# A nanobody against an OmpR/PhoB-type domain

The target was an OmpR/PhoB-type domain-containing protein from Erysipelotrichaceae: MNQNLENAIVLQDGLFYDPDLEEIVFNEKKLPLTFSQQKVVRTLLDQKGAVVNRKALMQELWQTDTYISEGSLTTCVSRLRSRLKNLGMPDPIRTKKGIGYYIP

The starting nanobody was: QVQLQESGGGLVQAGGSLRLSCAASGTISNILLMGWYRQAPGKERELVASILFNGRIDYADSVKGRFTISRDNAKNTVYLQMNSLKPEDTAVYYCAVTLLNTRGRTERTTYWGQGTQVTVSS

The predicted pose of the binder on its target:
């Protein structure tokens, strides 16, 4: 048995994150995450239950020699939420208005 | 908690087929794995087939091509279609369901059925 499949993380009831394949899974439906979406999900999971403020999240995700605006974080989260909705998956990410995001 | 009820075992001639069913009831969420194990007299319990939360299926080498595992998520039921049965398949077959506890990433609980006898005569 592949040990990596046992590393699944519950995002919320019935919704799994597979860190080995970088996918969200719900009722056998799979949503492969883009690179930016992977970084958002992993960062929020590392501090599961706590709000990760926007500035900290941007610093963790886009510390590259490439310019990344605050609007890019909003777009990344918005696109992930749209992809989840289009596949009939629940949205595990909560917004703390004016502060940041978290996974409860 | 979770209760598992196997059915479909019995006596069959070599070359025959049987279909096992296992229905899970009770408080069920976050199913990580559903599977079938078997134990012949004097031997250790061994994995026969499993289905993971992401749909990945694994089979023991000895049953590949002959056995097919499937599930019905609406009924929380897992099936094992056993074709081309051999006397070596004679065993008690157990259903197992592993749930992932939402309180911890790695905390898992595995529930077992009571077992159903499969006997393959030559």
């Amino acid at each position: 048995m592949n040990q990596n499949l046992e590393n699944a993380i519950v995002l919320q009831d019935g919704l799994f994150y597979d860190p080995d394949l970088e996918e969200i899974v719900f009722n056998e439906k799979k949503l492969p995450l883009t690179f930016s979406q992977q970084k958002v999900v992993r960062t929020l999971l590392d501090q599961k239950g706590a709000v990760v403020n926007r500035k900290a999240l941007m610093q963790e995700l886009w510390q590259t020699d490439t310019y990344i605006s605050e609007g890019s974080l909003t777009t990344c989260v918005s696109r992930l939420r749209s992809r989840l909705k289009n596949l009939g998956m629940p949205d595990p990410i909560r917004t703390k208005k004016g502060i940041g995001y978290y996974i409860p | 908690q979770v209760q598992l009820q196997e059915s479909g075992g019995g006596l069959v001639q070599a070359g025959g087929s049987l279909r096992l069913s296992c229905a899970a009831s009770g408080t069920i969420s976050n199913i990580l794995l559903m599977g079938w194990y078997r134990q012949a007299p004097g031997k250790e319990r061994e994995l026969v087939a499993s289905i993971l939360f992401n749909g990945r299926i694994d089979y023991a080498d000895s049953v590949k091509g002959r056995f097919t595992i499937s599930r019905d998520n609406a009924k929380n039921t897992v099936y094992l279609q056993m074709n081309s049965l051999k006397p070596e398949d004679t065993a008690v077959y157990y259903c197992a369901v592993t749930l992932l506890n939402t309180r911890g990433r790695t905390e898992r609980t595995t529930y077992w059925g009571q077992g159903t006898q499969v006997t393959v005569s030559s």

Residues are numbered sequentially along each chain, not by an antibody scheme. Structures and effects alike were computed, not measured by experiment.

The site centred on a hydrophobic patch formed by the target's Ala8, Val10, Phe16 and Val25, bordered by helical Leu5 and Glu6. At the start, the binder's Phe53 and Leu100 covered this patch, Leu52 lay against Leu5, and Asn54 against Val25. Binder Asn30 hydrogen-bonded to the backbone of target Gly14, and framework Arg71 formed a salt bridge with target Glu28. Each mutant was compared with the parent sequence, meaning the best design up to that point.

## CDR3 and the Val10 strand

G104T was predicted to be strongly beneficial. Neither glycine nor threonine made steady contact with the target, but the neighbouring binder Arg105 gained hydrogen bonds to the backbone of target Val10 and Leu11, including main-chain pairing with Val10. Threonine is much less flexible than glycine and may have held CDR3 in a shape suited to that strand. The swap was kept.

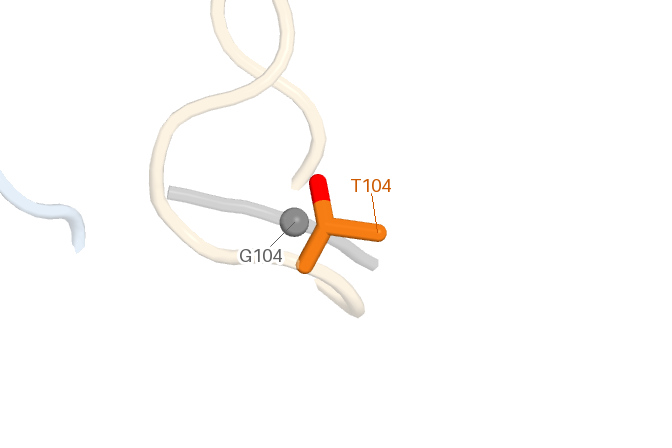
G104T, with no target residue near enough to draw; close-ups show the old side chain in gray, the new in orange and target residues in blue. Each close-up shows one of several predicted models, with close polar atoms joined by dashes; some don't hold up in repeat predictions, and the text doesn't count them.

With L100M, computed binding went up. Methionine covered the same target residues as leucine, Ala8, Val10 and Phe16, while binder Thr102 gained packing against target Gln12. The longer, unbranched side chain perhaps fitted the patch more comfortably. This mutant became the parent sequence.

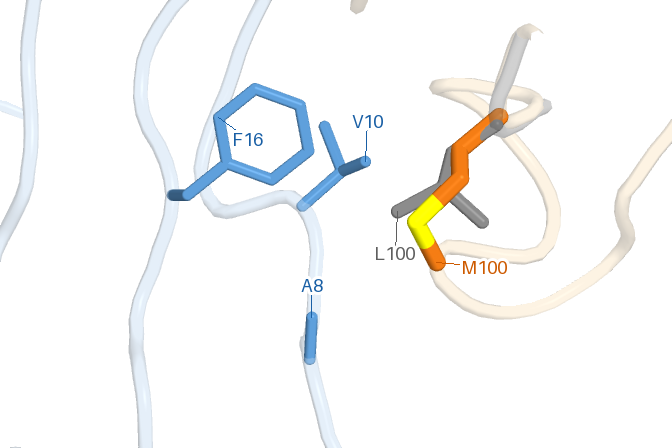
L100M beside target Ala8, Val10 and Phe16.

## The surface around Leu5 and Glu6

S29F+N30K+L32Y+T106K came out far behind in the prediction and was dropped. In the parent sequence, Asn30 had bonded to the target's Gly14 backbone and Leu32 had rested on target Leu5, while Ser29 and Thr106 only grazed the surface. The mutant could not be placed reliably, so no one swap could be blamed.

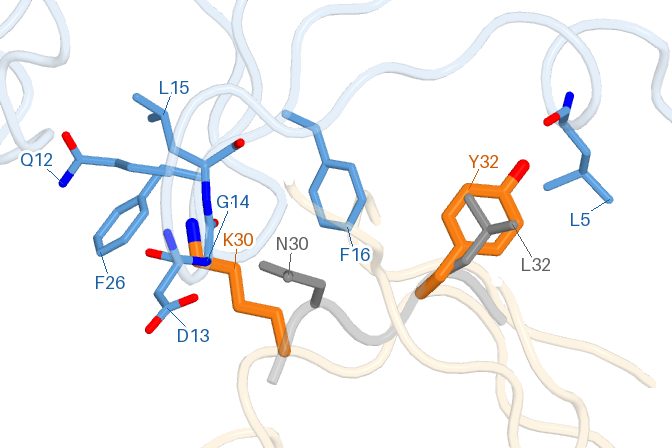
L32Y and N30K laid onto the parent's pose, near target Leu5, Gly14 and Phe16.

L33K+L52Y+F53Y+R108K scored above the parent sequence. Binder Lys33 traded leucine's packing on target Leu5 for a salt bridge with Glu6. Tyr52 stayed on Leu5 and added a hydrogen bond to Glu6, while Tyr53 remained on the hydrophobic patch, gaining Leu5 and losing Asp18. Lys108 kept arginine's contacts with Glu6 but not with Leu5, against which binder Asn54 and Arg56 now packed. Giving the acidic Glu6 polar partners while keeping Leu5 covered plausibly helped, though this mutant alone could not divide the credit. All four swaps were carried forward.

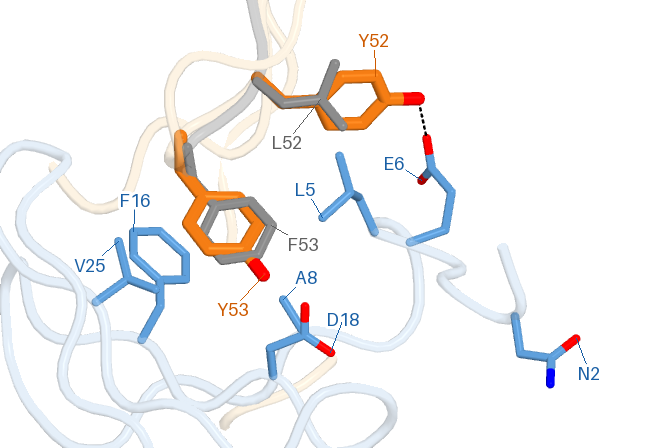
F53Y and L52Y with target Leu5, Glu6, Ala8, Phe16, Asp18 and Val25.

The reversion Y53F was predicted to be deleterious. Both rings packed on target Leu5, Ala8, Phe16 and Val25, and binder Lys108 even gained a salt bridge with Glu6. The contacts did not explain the loss, but the comparison favored the tyrosine hydroxyl in this background, and Tyr53 stayed.

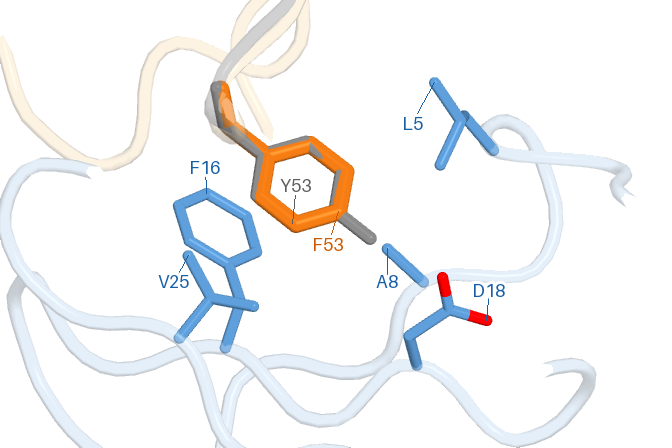
Y53F among target Leu5, Ala8, Phe16, Asp18 and Val25.

## CDR1 and the neighbouring loops

For L32M+G55F+R105K+T106L, computed binding fell steeply. Met32, Phe55 and Leu106 all found packing, on target Glu6, Asn27 and Glu28, and Ile9 respectively. However, Arg105 had lain against target Ile9 and Leu45 and bonded to the backbone of Val10, Leu11, Ile103 and Pro104, whereas Lys105 held no steady contact. The binder's Tyr52 and Arg71 also lost their polar links to Glu6 and Glu28. Lysine lacks arginine's broad array of hydrogen-bond donors, which made R105K a likely contributor, although it was not tested alone.

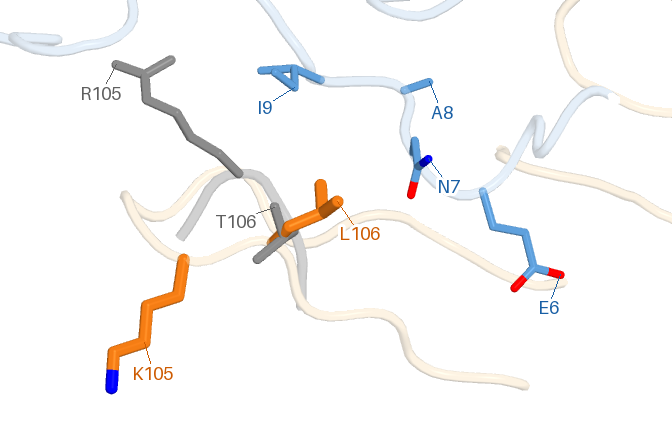
R105K and T106L near target Glu6, Asn7, Ala8 and Ile9, with the old binder laid onto the new pose.

L32N was predicted to be very harmful. Binder Leu32 had only brushed target Leu5, Glu6, Ala8 and Phe16, yet asparagine left no dependable model of the complex. Such light contacts hardly accounted for this; the leucine may have supported the binder's own loops beside the hydrophobic patch.

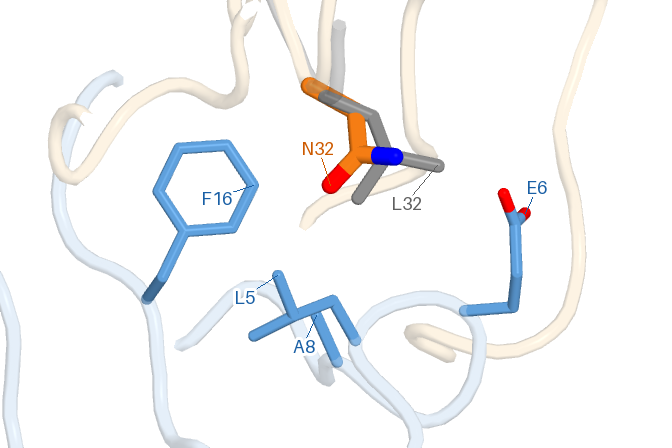
L32N laid onto the parent's pose, with target Leu5, Glu6, Ala8 and Phe16.

I31V+L32F+G55P+R56G scored far below the parent sequence, and its position on the target was uncertain. Of the residues replaced, only Arg56 had made firm contacts, with target Gln3 and Leu5. Moving glycine and introducing proline could have reshaped CDR2, but the loss of Leu32 was another candidate.

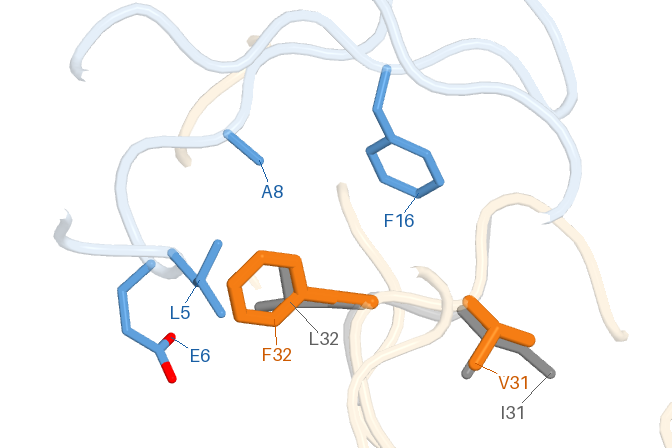
L32F and I31V laid onto the parent's pose, near target Leu5, Glu6, Ala8 and Phe16.

N30L lowered computed binding sharply. Leucine packed on target Val10, Gly14 and Phe16 but lost asparagine's hydrogen bond to the Gly14 backbone. The binder's Asn54, Met100 and Thr102 also slipped off Val25, Ala8 and Gln12, respectively. That hydrogen bond seemed to help position the binder in a way extra nonpolar contact could not.

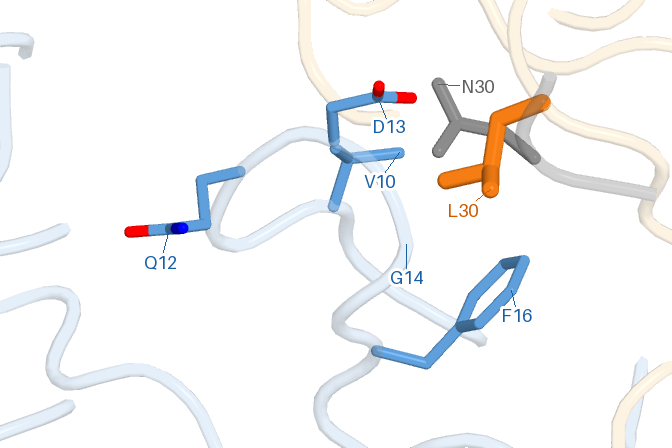
N30L with target Val10, Gln12, Asp13, Gly14 and Phe16.

## CDR2 and the rim of the patch

Y52Q came out behind in the prediction. Glutamine bonded to target Asn4 and the Leu5 backbone, giving up tyrosine's packing on Leu5 and its bond to Glu6. Binder Tyr53 shifted from Ala8 toward Gly14 and Phe26, and Asn54 left Val25. The new polar contacts apparently did not make up for the ring.

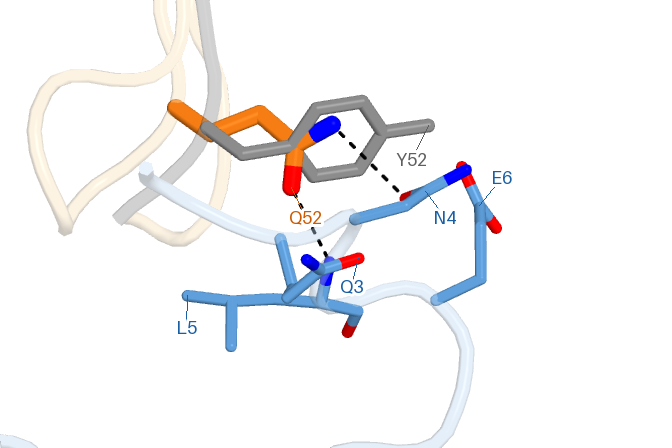
Y52Q beside target Gln3, Asn4, Leu5 and Glu6.

L32K+M100V+T102H+T106G was predicted to be severely deleterious and gave no trustworthy pose. It shortened Met100, which had covered the patch, and replaced Thr102, which had packed on target Val10 and Gln12 and bonded to Asp13. It also put a charge at the sensitive binder position 32. Any of these might have contributed.

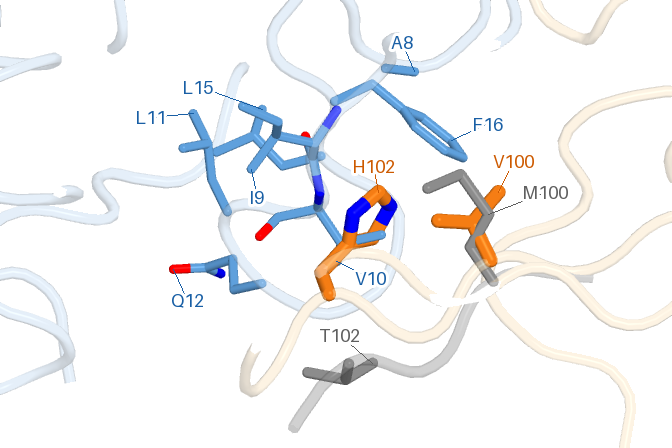
T102H and M100V laid onto the parent's pose, near target Ala8, Val10, Gln12 and Phe16.

With Y52K, computed binding went down. Lysine packed on target Leu5 and Glu6 but neither kept tyrosine's hydrogen bond nor formed a salt bridge, though binder Tyr53 gained a bond to Asp18. A positive charge near Glu6 was evidently not enough; the rigid ring probably presented its donor better.

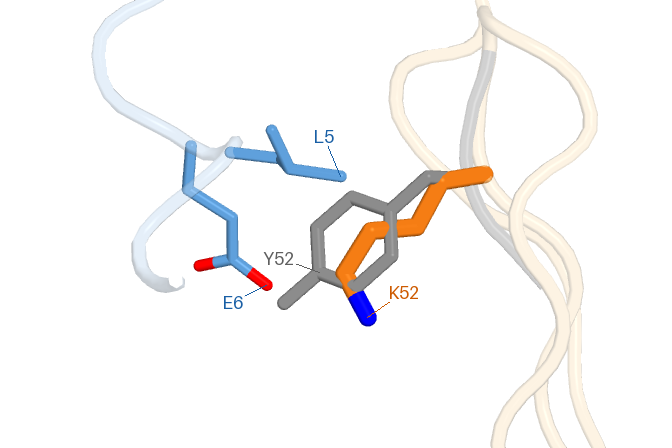
Y52K with target Leu5 and Glu6.

R56V was predicted to be neutral. Valine still packed on target Leu5, but arginine's hydrogen bond to Gln3 disappeared, as did the Leu5 contacts of binder Tyr53 and Asn54. The Gln3 bond therefore looked dispensable. With nothing gained, the parent sequence kept Arg56.

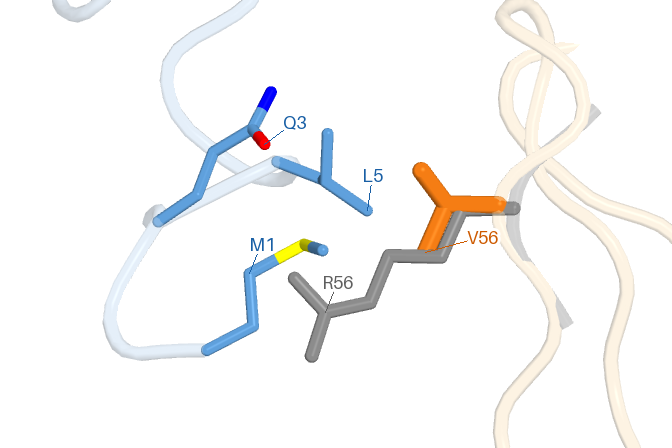
R56V near target Met1, Gln3 and Leu5.

N54I fell far behind in the prediction. Binder Asn54 had packed on target Leu5 and Val25, seemingly good company for isoleucine, yet the mutant had no reliable placement. Asparagine readily adopts turn conformations that bulky aliphatic residues disfavor, so the cause may have lain in the shape of CDR2.

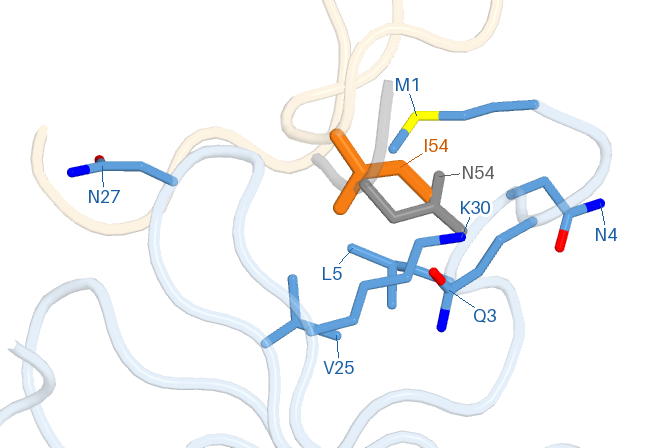
N54I with target Leu5, Val25, Asn27 and Lys30.

N30Q+Y53M+N101M+R105Y scored far below the parent sequence and could not be positioned with confidence. Although Asn101 had scarcely met the target, the other swaps altered the Gly14 bond donor, the ring over Phe16, and the arginine along the Val10 strand. Their effects could not be separated.

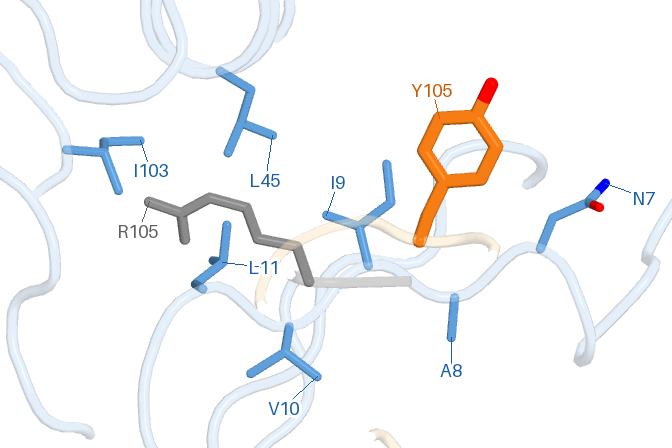
R105Y laid onto the parent's pose, near target Ile9, Val10, Leu11, Leu45 and Ile103.

Y52D was predicted to be highly harmful. Aspartate made no lasting contact with the target, and binder Tyr53 and Asn54 left Leu5 and bonded to Asp18 instead. Too short to cover Leu5 and probably repelled by Glu6, it supplied neither of tyrosine's interactions.

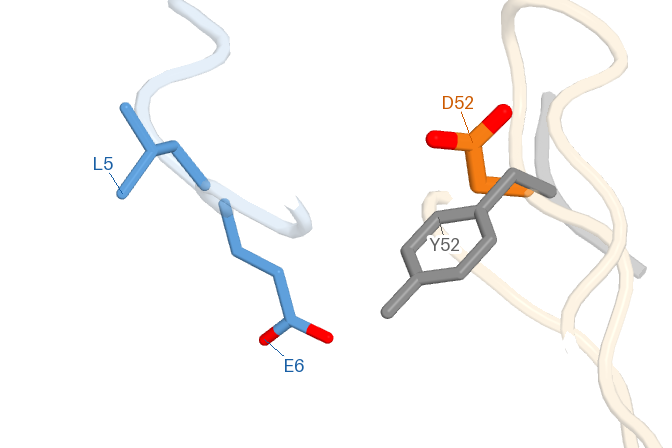
Y52D beside target Leu5 and Glu6.

For K33N+N54L+T102N+T106I, computed binding dropped heavily, and no convincing pose emerged. The mutant removed the charge that had paired with target Glu6, changed the threonine beside Gln12 and Asp13, and again made binder position 54 aliphatic. The result was consistent with N54I but did not isolate a cause.

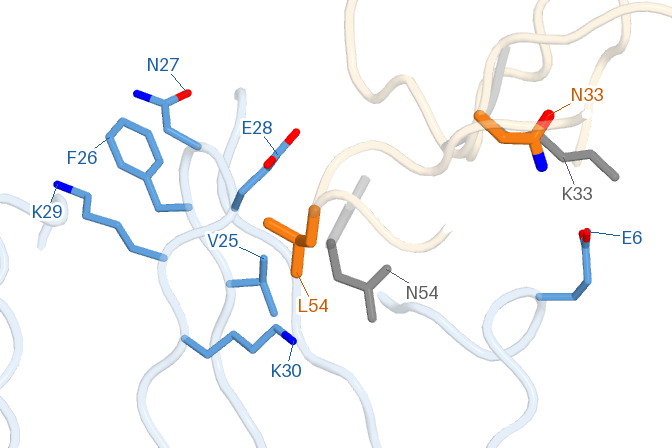
N54L and K33N laid onto the parent's pose, near target Glu6, Val25, Asn27 and Glu28.

I31F scored below the parent sequence. Like isoleucine, phenylalanine made only glancing contact with target Phe16. The binder's Ser29 and Asn30 gained hydrogen bonds to target Asp13, while Thr102 lost its own and Asn30 came off Val10. The larger ring may have displaced CDR1 without adding useful packing.

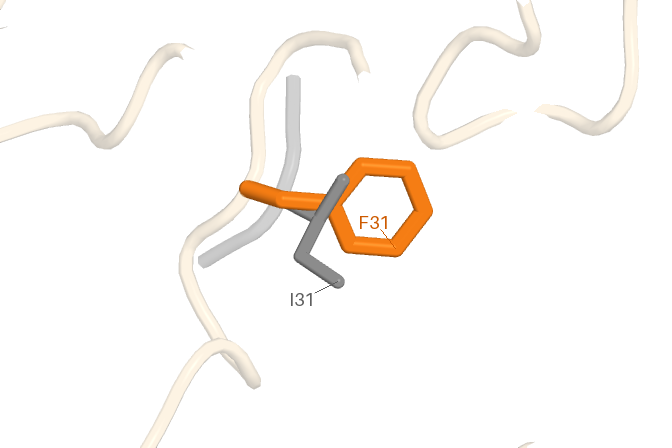
I31F, with no target residue close enough to be drawn.

## The whole interface

The best design carried L33K+L52Y+F53Y+L100M+G104T+R108K. It came out far ahead of the start in the prediction, with a confidently modelled interface.

Its sequence was: QVQLQESGGGLVQAGGSLRLSCAASGTISNILKMGWYRQAPGKERELVASIYYNGRIDYADSVKGRFTISRDNAKNTVYLQMNSLKPEDTAVYYCAVTLMNTRTRTEKTTYWGQGTQVTVSS

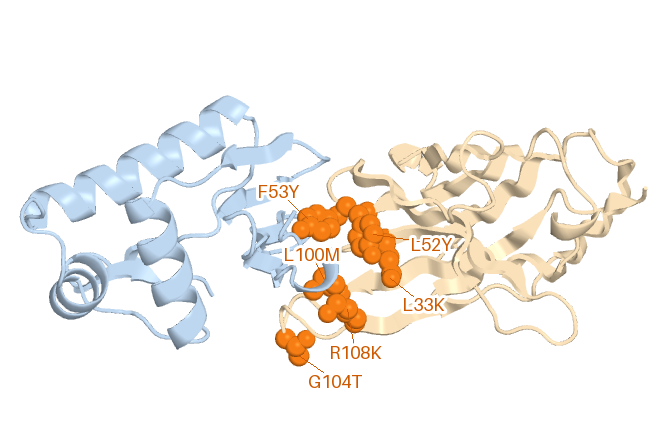
The final complex, with the target in pale blue, the binder in pale orange and side chains that differ from the start as orange spheres.

The predictions favored covering the target's Ala8, Val10, Phe16 and Val25 with tyrosine at binder position 53 and methionine at 100. At the helix, they favored Tyr52, which both packed on Leu5 and bonded to Glu6. Lys33 and Lys108 also attended Glu6, although neither was tested alone, and Arg71 paired with Glu28.

The target's exposed backbone called for well-placed hydrogen-bond donors: Asn30 for Gly14, and Arg105 for Val10, Leu11, Ile103 and Pro104, with Thr102 alongside at Gln12 and Asp13. Threonine was preferred over glycine at 104, and leucine was best retained at 32, probably for loop shape in both cases. Position 56 accepted valine as well as arginine.

The predictions argued against aliphatic replacements for Asn30 or Asn54, a bulky ring at 31, and glutamine, lysine or especially aspartate at 52. They favored keeping hydrophobic cover on the central patch and polar partners along its rim.